The target is a LytTR family transcriptional regulator from Plebeiobacterium sediminum.

Target sequence: MLKIVSSNRQIEYPNLYREPVFISPSYRNGFLVNKKHKYFMLKVCDIAYFIFENKNTYAVSFDKTFYNMNKTLESIETELNPADFFRTSRNTIINKEAFDNFELYFNGKLVVKLQNNLSDNIVISRAKAAAFKCWLDK

Starting nanobody, numbered sequentially along the chain: QVQLVESGGGLVQAEGSLRLSCLVSGDVDNSYAMGWYRQAPGKQREFVARITTTGFPNYADSVRGRFTISKDNSKKTLYLQMGSLQPEDTAVYYCRLFWQNTYWGQGTQVTVSS

Folding the sequences together gives this model.
Amino acid sequence: MLKIVSSNRQIEYPNLYREPVFISPSYRNGFLVNKKHKYFMLKVCDIAYFIFENKNTYAVSFDKTFYNMNKTLESIETELNPADFFRTSRNTIINKEAFDNFELYFNGKLVVKLQNNLSDNIVISRAKAAAFKCWLDK
Amino acid sequence: QVQLVESGGGLVQAEGSLRLSCLVSGDVDNSYAMGWYRQAPGKQREFVARITTTGFPNYADSVRGRFTISKDNSKKTLYLQMGSLQPEDTAVYYCRLFWQNTYWGQGTQVTVSS
Repeated sequence: MLKIVSSNRQIEYPNLYREPVFISPSYRNGFLVNKKHKYFMLKVCDIAYFIFENKNTYAVSFDKTFYNMNKTLESIETELNPADFFRTSRNTIINKEAFDNFELYFNGKLVVKLQNNLSDNIVISRAKAAAFKCWLDK
Repeated sequence: QVQLVESGGGLVQAEGSLRLSCLVSGDVDNSYAMGWYRQAPGKQREFVARITTTGFPNYADSVRGRFTISKDNSKKTLYLQMGSLQPEDTAVYYCRLFWQNTYWGQGTQVTVSS
């Protein structure tokens, strides 16, 4: 079926079908999560960062609540708008809106602080430092 | 089409108060987050306050304790109550909406005289 996909792909005859002439990426807007035996929708705009620790992947809300994701960071990354989220390391993805500041660190690394003490400081490798700065400046 | 219209800016003396409003127009549900940002002359736009879809507020350190963000879903309006205003708070204040897409308002000028 065609539509688009949330407004998405392929077709070269627009009035014969229901296909879009141009396609915008369809990014995830929320995750169905479980907390205390209840299920609800956690909106992506409320997520400050994702972190892998203790063999689990968590989404962490701006209110500091942790939600187990049952997904890998790699899978989550492909579903998020890269203008809004950046994979800072193997273990962490941050929301641009959670960012507070960074400082230069030895060997070309960066130390990133999130707003409101949402997380411990995050170290960005030299290899990712330029991309991170570019992402912030967009 | 979704649009944001700020109001409530103006000139106020130091230690005074202002309340900014941001009306969300268009066909949006109540599943949105919003925030306030400001840009002073010669400076980069900076975060002021954010409120989650569920109503949880966050503030920049420079305004914590002086400003209060809130939203009224029934009126589709975001507020920023600004108290104890200082000349350093002088800026254009922008409303931002986080929904299916992100949107900015046109800004409202706040000027704090000494």

Every structure and binding outcome here is a computed prediction, and nothing has been measured.

## Design 1: position 31

How is mutating Ser31 to Glu, in the binder's CDR1, expected to affect binding relative to the starting design, our first incumbent?

Prediction: Binding is likely comparable. Ser31 only grazes target Lys43, whereas the longer Glu rests against it. The charges are complementary, but no salt bridge appears, and the closer contact brings no evident gain. The incumbent stays.

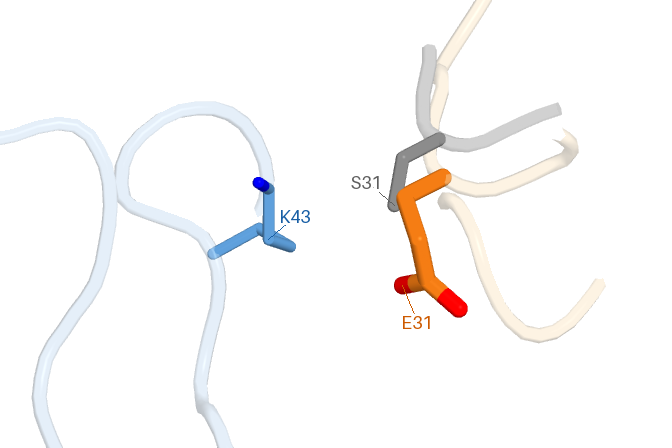
Ser31 to Glu beside target Lys43, with the old side chain in gray, the new one in orange and the target in blue. Dashes in these pictures mark polar contacts in a single prediction; the discussion ignores those that don't recur across predictions.

## Design 2: position 56

How would you characterise the effect of Phe56 to Val, in CDR2?

Prediction: Strongly unfavourable. Phe56 lies against Phe62 and Asp63 in a target loop, and with Val the complex can no longer be modelled confidently. Val is also hydrophobic, but probably lacks the reach and flat face needed to cover this loop. Phe56 is kept.

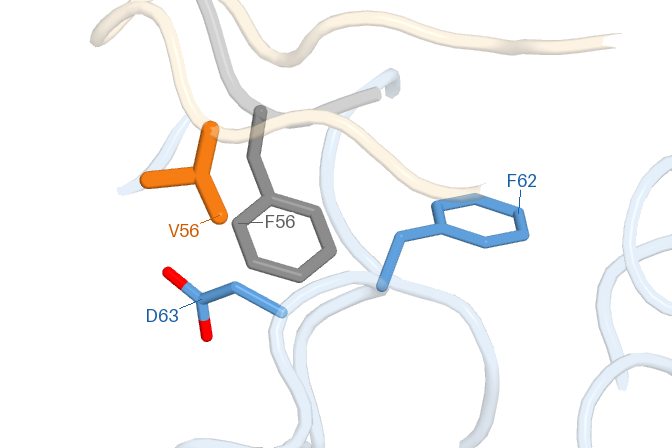
Phe56 to Val, with target Phe62 and Asp63.

## Design 3: position 58

Is Asn58 to Pro, in CDR2, deleterious to binding?

Prediction: Yes, severely. Asn58 makes only glancing contact with target Phe62 and Asn116, yet the Pro variant has no reliable binding arrangement. Proline restricts the backbone and removes its amide hydrogen, which may disturb this stretch of CDR2. Asn58 remains.

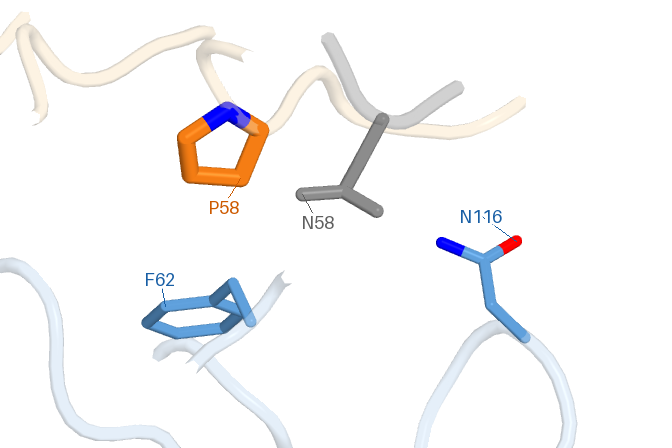
Asn58 to Pro, with target Phe62 and Asn116.

## Design 4: position 54

Does Thr54 to Gly, in CDR2, improve binding, or is it a liability?

Prediction: It's a liability. Either residue just brushes target Asp46, so the contacts do not explain the decline. Glycine may loosen the loop next to binder Thr53, which hydrogen bonds to Asp46. The mutation is dropped.

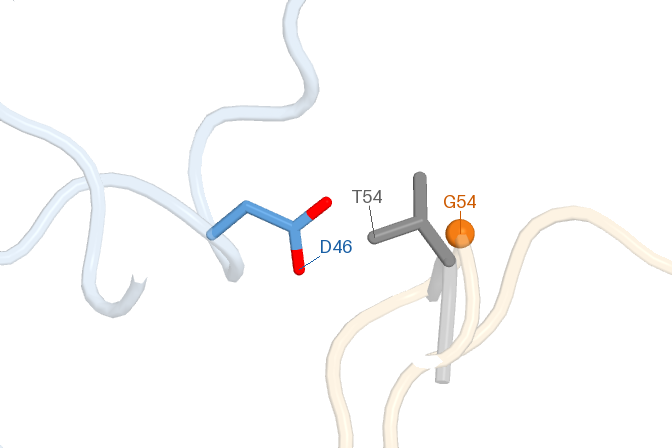
Thr54 to Gly near target Asp46.

## Design 5: position 98

Any binding penalty from Phe98 to Lys, in CDR3?

Prediction: None, and no bonus either. Phe98 sits against the target's helical residues Cys45 and Glu97. Lys gives up that packing and forms a salt bridge with target Asp84, an exchange that seems roughly even. The incumbent keeps Phe98.

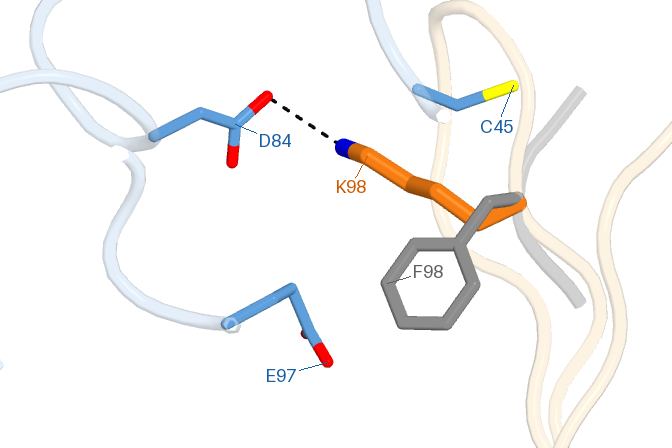
Phe98 to Lys, with target Cys45, Asp84 and Glu97.

## Design 6: position 59

What is the expected outcome of Tyr59 to Trp, in CDR2, relative to the incumbent?

Prediction: Binding is likely much impaired. Trp, like Tyr, only skims target Asn116, while elsewhere binder Ala33 loses its packing against target Cys45. The larger ring may be hard to accommodate, though these small contact changes do not account for so large a fall. Trp is not adopted.

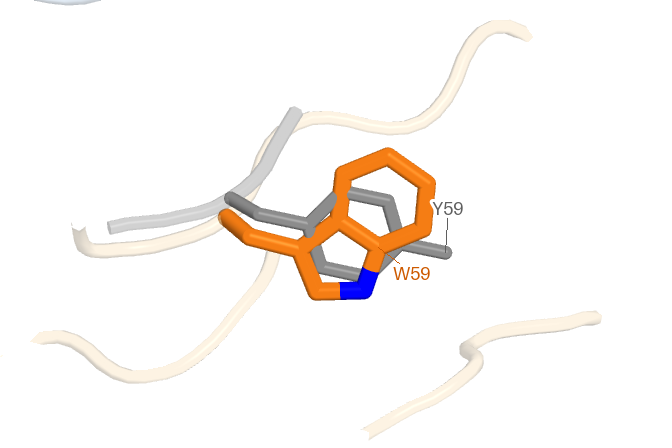
Tyr59 to Trp, with no target residue close enough to be drawn.

## Design 7: position 52

What effect does Thr52 to Ser, in CDR2, have on binding?

Prediction: A very unfavourable one. Thr52 nestles against target Asp46, and the Ser variant yields no dependable model of the complex. Ser keeps the hydroxyl but lacks the methyl group, which suggests that nonpolar bulk matters here. The incumbent stands.

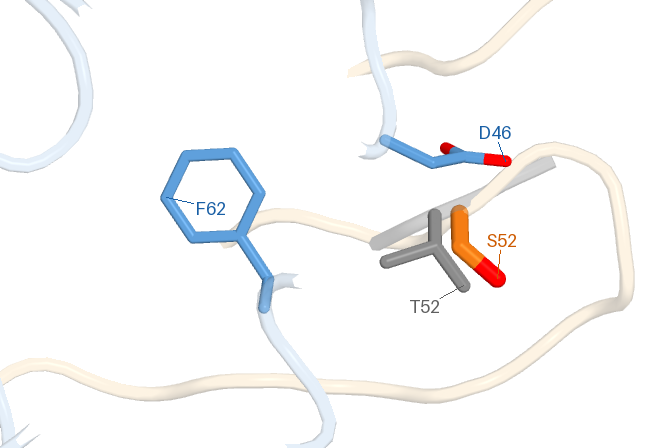
Thr52 to Ser, with target Asp46 and Phe62.

## Design 8: position 59

Is Tyr59 to His, in CDR2, deleterious to binding?

Prediction: No; it is advantageous. Where Tyr made slight contact with target Asn116, His59 hydrogen bonds to it through the binder's backbone. The smaller ring may let the main chain settle closer to this target loop. Binder Ala33 loses its packing on target Cys45, as it did with Trp, so that loss alone is unlikely to decide either outcome. The His59 design becomes the incumbent.

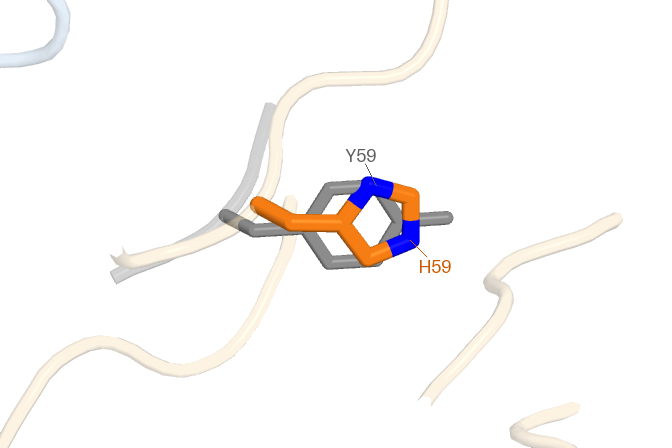
Tyr59 to His, with no target residue near enough to appear.

## Design 9: position 50

Does Arg50 to Tyr, in CDR2, help binding, or is it a liability?

Prediction: It's a major liability. Arg50 packs against target Phe62 and Glu97, forms a salt bridge with Glu97, and hydrogen bonds to the Glu97 backbone and to Gln115. With Tyr, no convincing complex emerges. A rigid, neutral ring probably cannot replace a flexible, charged side chain that donates hydrogen bonds in several directions. Arg50 stays.

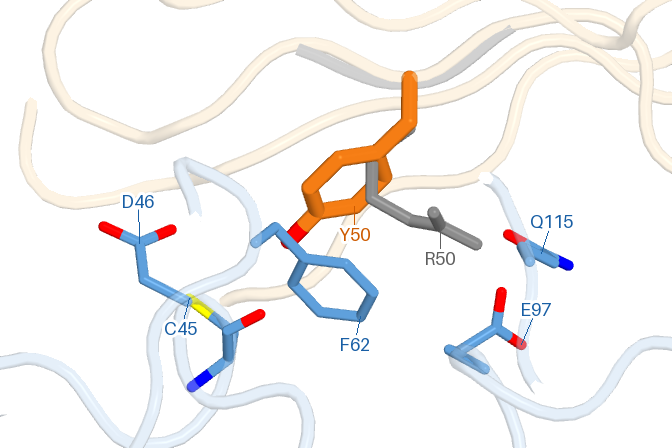
Arg50 to Tyr, laid onto the earlier design's pose, with target Cys45, Asp46, Phe62, Glu97 and Gln115.

## Design 10: position 98

Is there a binding penalty from Phe98 to Tyr, in CDR3?

Prediction: Yes, a heavy one. Tyr preserves the packing against target Cys45 and Glu97 and adds a hydrogen bond to Glu97. Elsewhere, binder His59 loses its backbone bond to target Asn116, and framework Arg64 bonds to Asn116 instead. Accommodating the hydroxyl may shift the binder, so that a local gain costs more across the interface. Phe98 is retained.

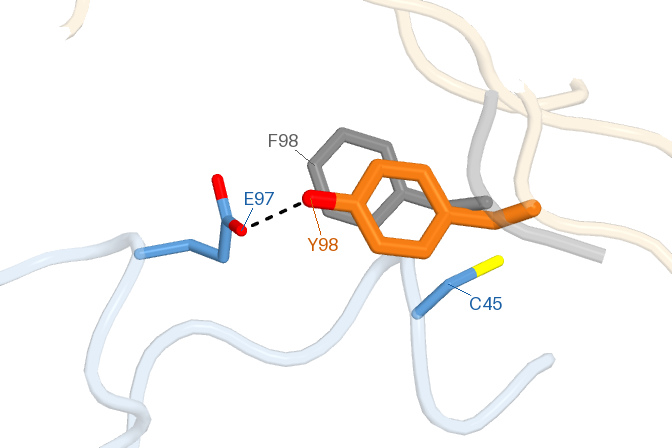
Phe98 to Tyr, with target Cys45 and Glu97.

## Design 11: position 56

How should Phe56 to Trp, in CDR2, compare with the incumbent?

Prediction: Binding is likely far weaker. Both rings rest on target Asp63, and binder Arg64 gains a hydrogen bond to target Asn116, so the contacts offer no clear cause. Since Val also fares badly, the site may need something close to the size and shape of Phe. The incumbent is unchanged.

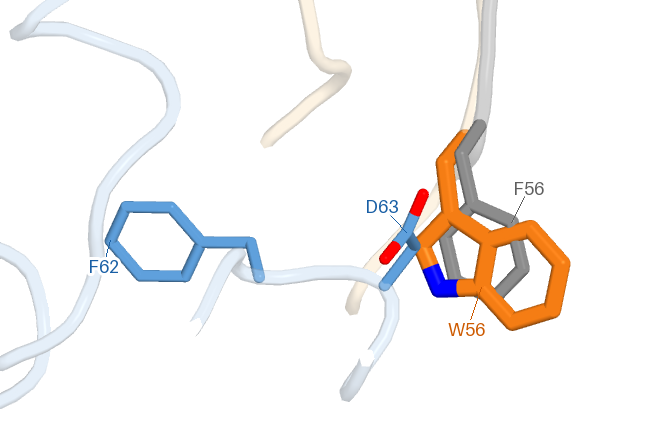
Phe56 to Trp, with target Phe62 and Asp63.

## Design 12: position 33

How would you describe the effect of Ala33 to Lys, in CDR1?

Prediction: Highly unfavourable. In the incumbent, Ala33 lightly touches target Cys45 and Asp46, and with Lys the binder cannot be placed confidently. An acidic neighbour might seem to suit Lys, but there is probably too little room for a long side chain against this helix. Ala33 is kept.

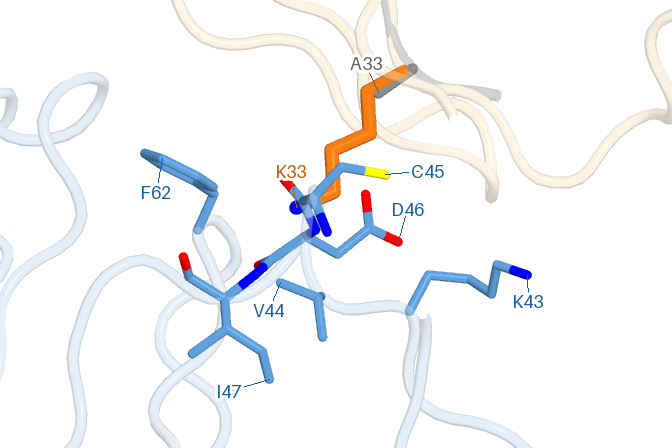
Ala33 to Lys, laid onto the earlier design's pose, with nearby target residues including Lys43, Cys45, Asp46 and Phe62.

## Design 13: position 58

Is Asn58 to His, in CDR2, harmful to binding?

Prediction: Yes, very much so. Asn58 sits at the fringe of target Phe62 and Asn116, and His leaves the binding arrangement uncertain. Those light contacts explain little, but the results with both Pro and His suggest that this position depends on the compact, polar shape of Asn. Asn58 stays.

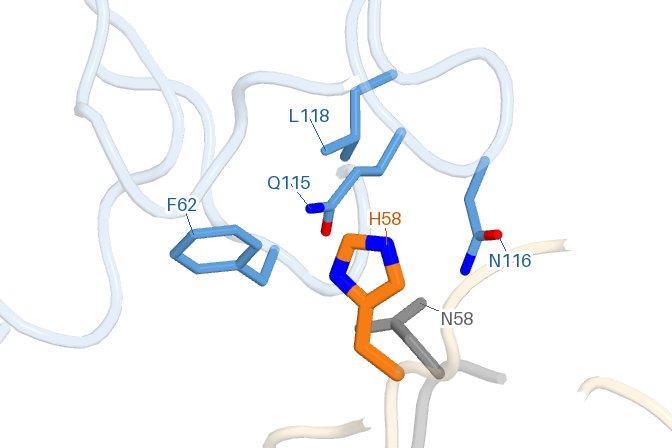
Asn58 to His, with target Phe62, Gln115, Asn116 and Leu118.

## Design 14: position 98

Is Phe98 to Asn, in CDR3, an improvement or a liability?

Prediction: It's a liability. Asn still reaches target Cys45 but no longer packs against Glu97. Binder Arg96 gains packing on Glu97, while binder Arg50 loses it. The shorter side chain probably leaves this spot underfilled, without the compensating salt bridge that Lys forms. Phe98 remains.

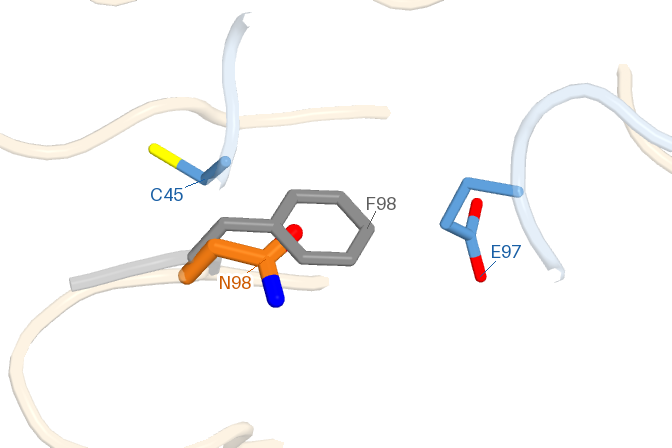
Phe98 to Asn, with target Cys45 and Glu97.

## Design 15: position 31

Any binding penalty from Ser31 to Phe, in CDR1?

Prediction: Yes, a large one. Ser31 has only marginal contact with target Lys43, yet Phe gives no trustworthy model of the complex. Because Glu is tolerated, the trouble is plausibly a bulky, hydrophobic ring beside a charged residue, more than length alone. Ser31 is retained.

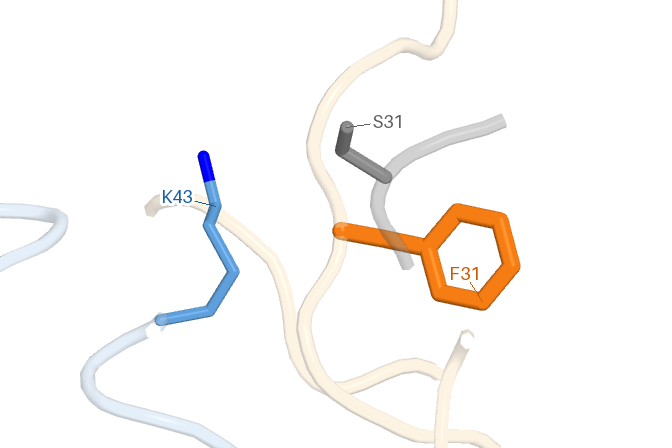
Ser31 to Phe, laid onto the earlier design's pose, beside target Lys43.

## Design 16: position 52

What binding outcome is expected from Thr52 to Leu, in CDR2, relative to the incumbent?

Prediction: Binding is likely improved. Leu keeps the contact that Thr makes with target Asp46 and extends to target Phe62, although binder Arg50 stops packing against target Glu97. A branched hydrocarbon is a natural partner for an aromatic ring, and the gain agrees with the inference from Ser that nonpolar bulk matters here. This design, carrying Leu52 and His59, becomes the incumbent.

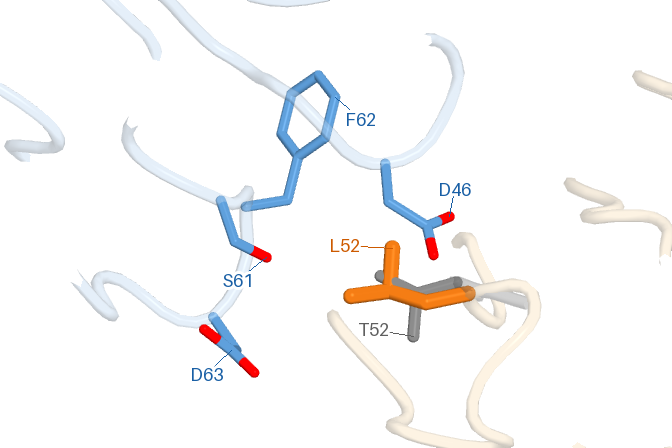
Thr52 to Leu, with target Asp46, Ser61, Phe62 and Asp63.

## Design 17: position 52

How would you characterise the effect of Leu52 to Gln, in CDR2?

Prediction: Strongly unfavourable. Leu52 spans target Asp46 and Phe62, whereas Gln produces no well-supported complex. Gln is of similar size, but its polar amide is probably a poor substitute for the methyl groups of Leu next to Phe62. Leu52 stays.

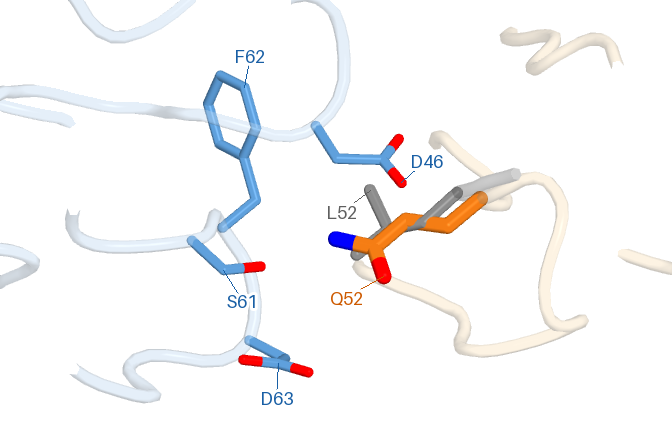
Leu52 to Gln, laid onto the earlier design's pose, with target Asp46, Ser61, Phe62 and Asp63.

## Design 18: position 52

Is Leu52 to Arg, in CDR2, deleterious to binding?

Prediction: Yes, severely. In place of the fit of Leu against target Asp46 and Phe62, Arg gives no credible binding arrangement. Although target Asp46 and Asp63 are nearby, the space seems to call for compact, nonpolar packing more than a long, charged side chain. The incumbent holds.

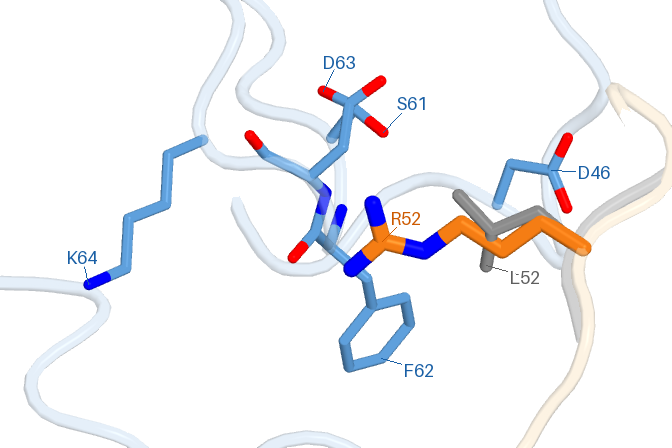
Leu52 to Arg, laid onto the earlier design's pose, with target Asp46, Ser61, Phe62, Asp63 and Lys64.

## What the predictions favour

The best design overall is Design 16, which carries Thr52 to Leu and Tyr59 to His. Its interface is modelled with confidence, and it is predicted to bind better than the starting nanobody.

Final sequence: QVQLVESGGGLVQAEGSLRLSCLVSGDVDNSYAMGWYRQAPGKQREFVARILTTGFPNHADSVRGRFTISKDNSKKTLYLQMGSLQPEDTAVYYCRLFWQNTYWGQGTQVTVSS

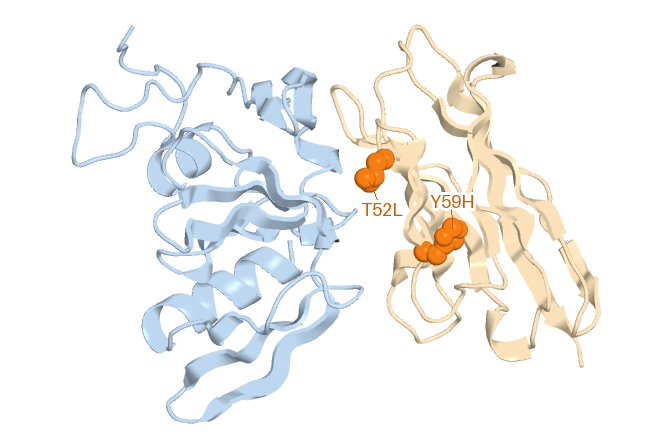
The final complex, with the target in pale blue, the binder in pale orange and the side chains that differ from the start as orange spheres.

CDR2 carries much of the modelled interface. The predictions favour a medium-sized hydrophobic residue, Leu, at binder position 52 against target Asp46 and Phe62, and Phe at 56 against target Asp63. They favour Arg50, which packs on target Phe62 and hydrogen bonds to Gln115 and the Glu97 backbone. At binder position 59 they prefer the smaller ring of His, with a backbone bond to target Asn116. Binder Phe98 covers target Cys45 and Glu97, though Lys does about as well by pairing with Asp84.

Other contacts persist but were never varied, so their importance is untested. Binder Thr53 packs on target Lys43 and hydrogen bonds to Asp46, and binder Phe47 rests on target Gln115. Target Glu97 receives a hydrogen bond from binder Tyr37 and forms a salt bridge with binder Arg96.

Lightly contacting binder positions also matter. The predictions favour keeping Ala33 small, retaining Thr54 and Asn58, and leaving position 31 polar, where Ser hydrogen bonds to target Lys43 in the final model. They argue against Ser, Gln or Arg at 52, Val or Trp at 56, Trp at 59, and Tyr or Asn at 98. Above all, they caution against adding a charge or hydrogen-bonding group merely because a partner lies nearby, since the side chain must also fit.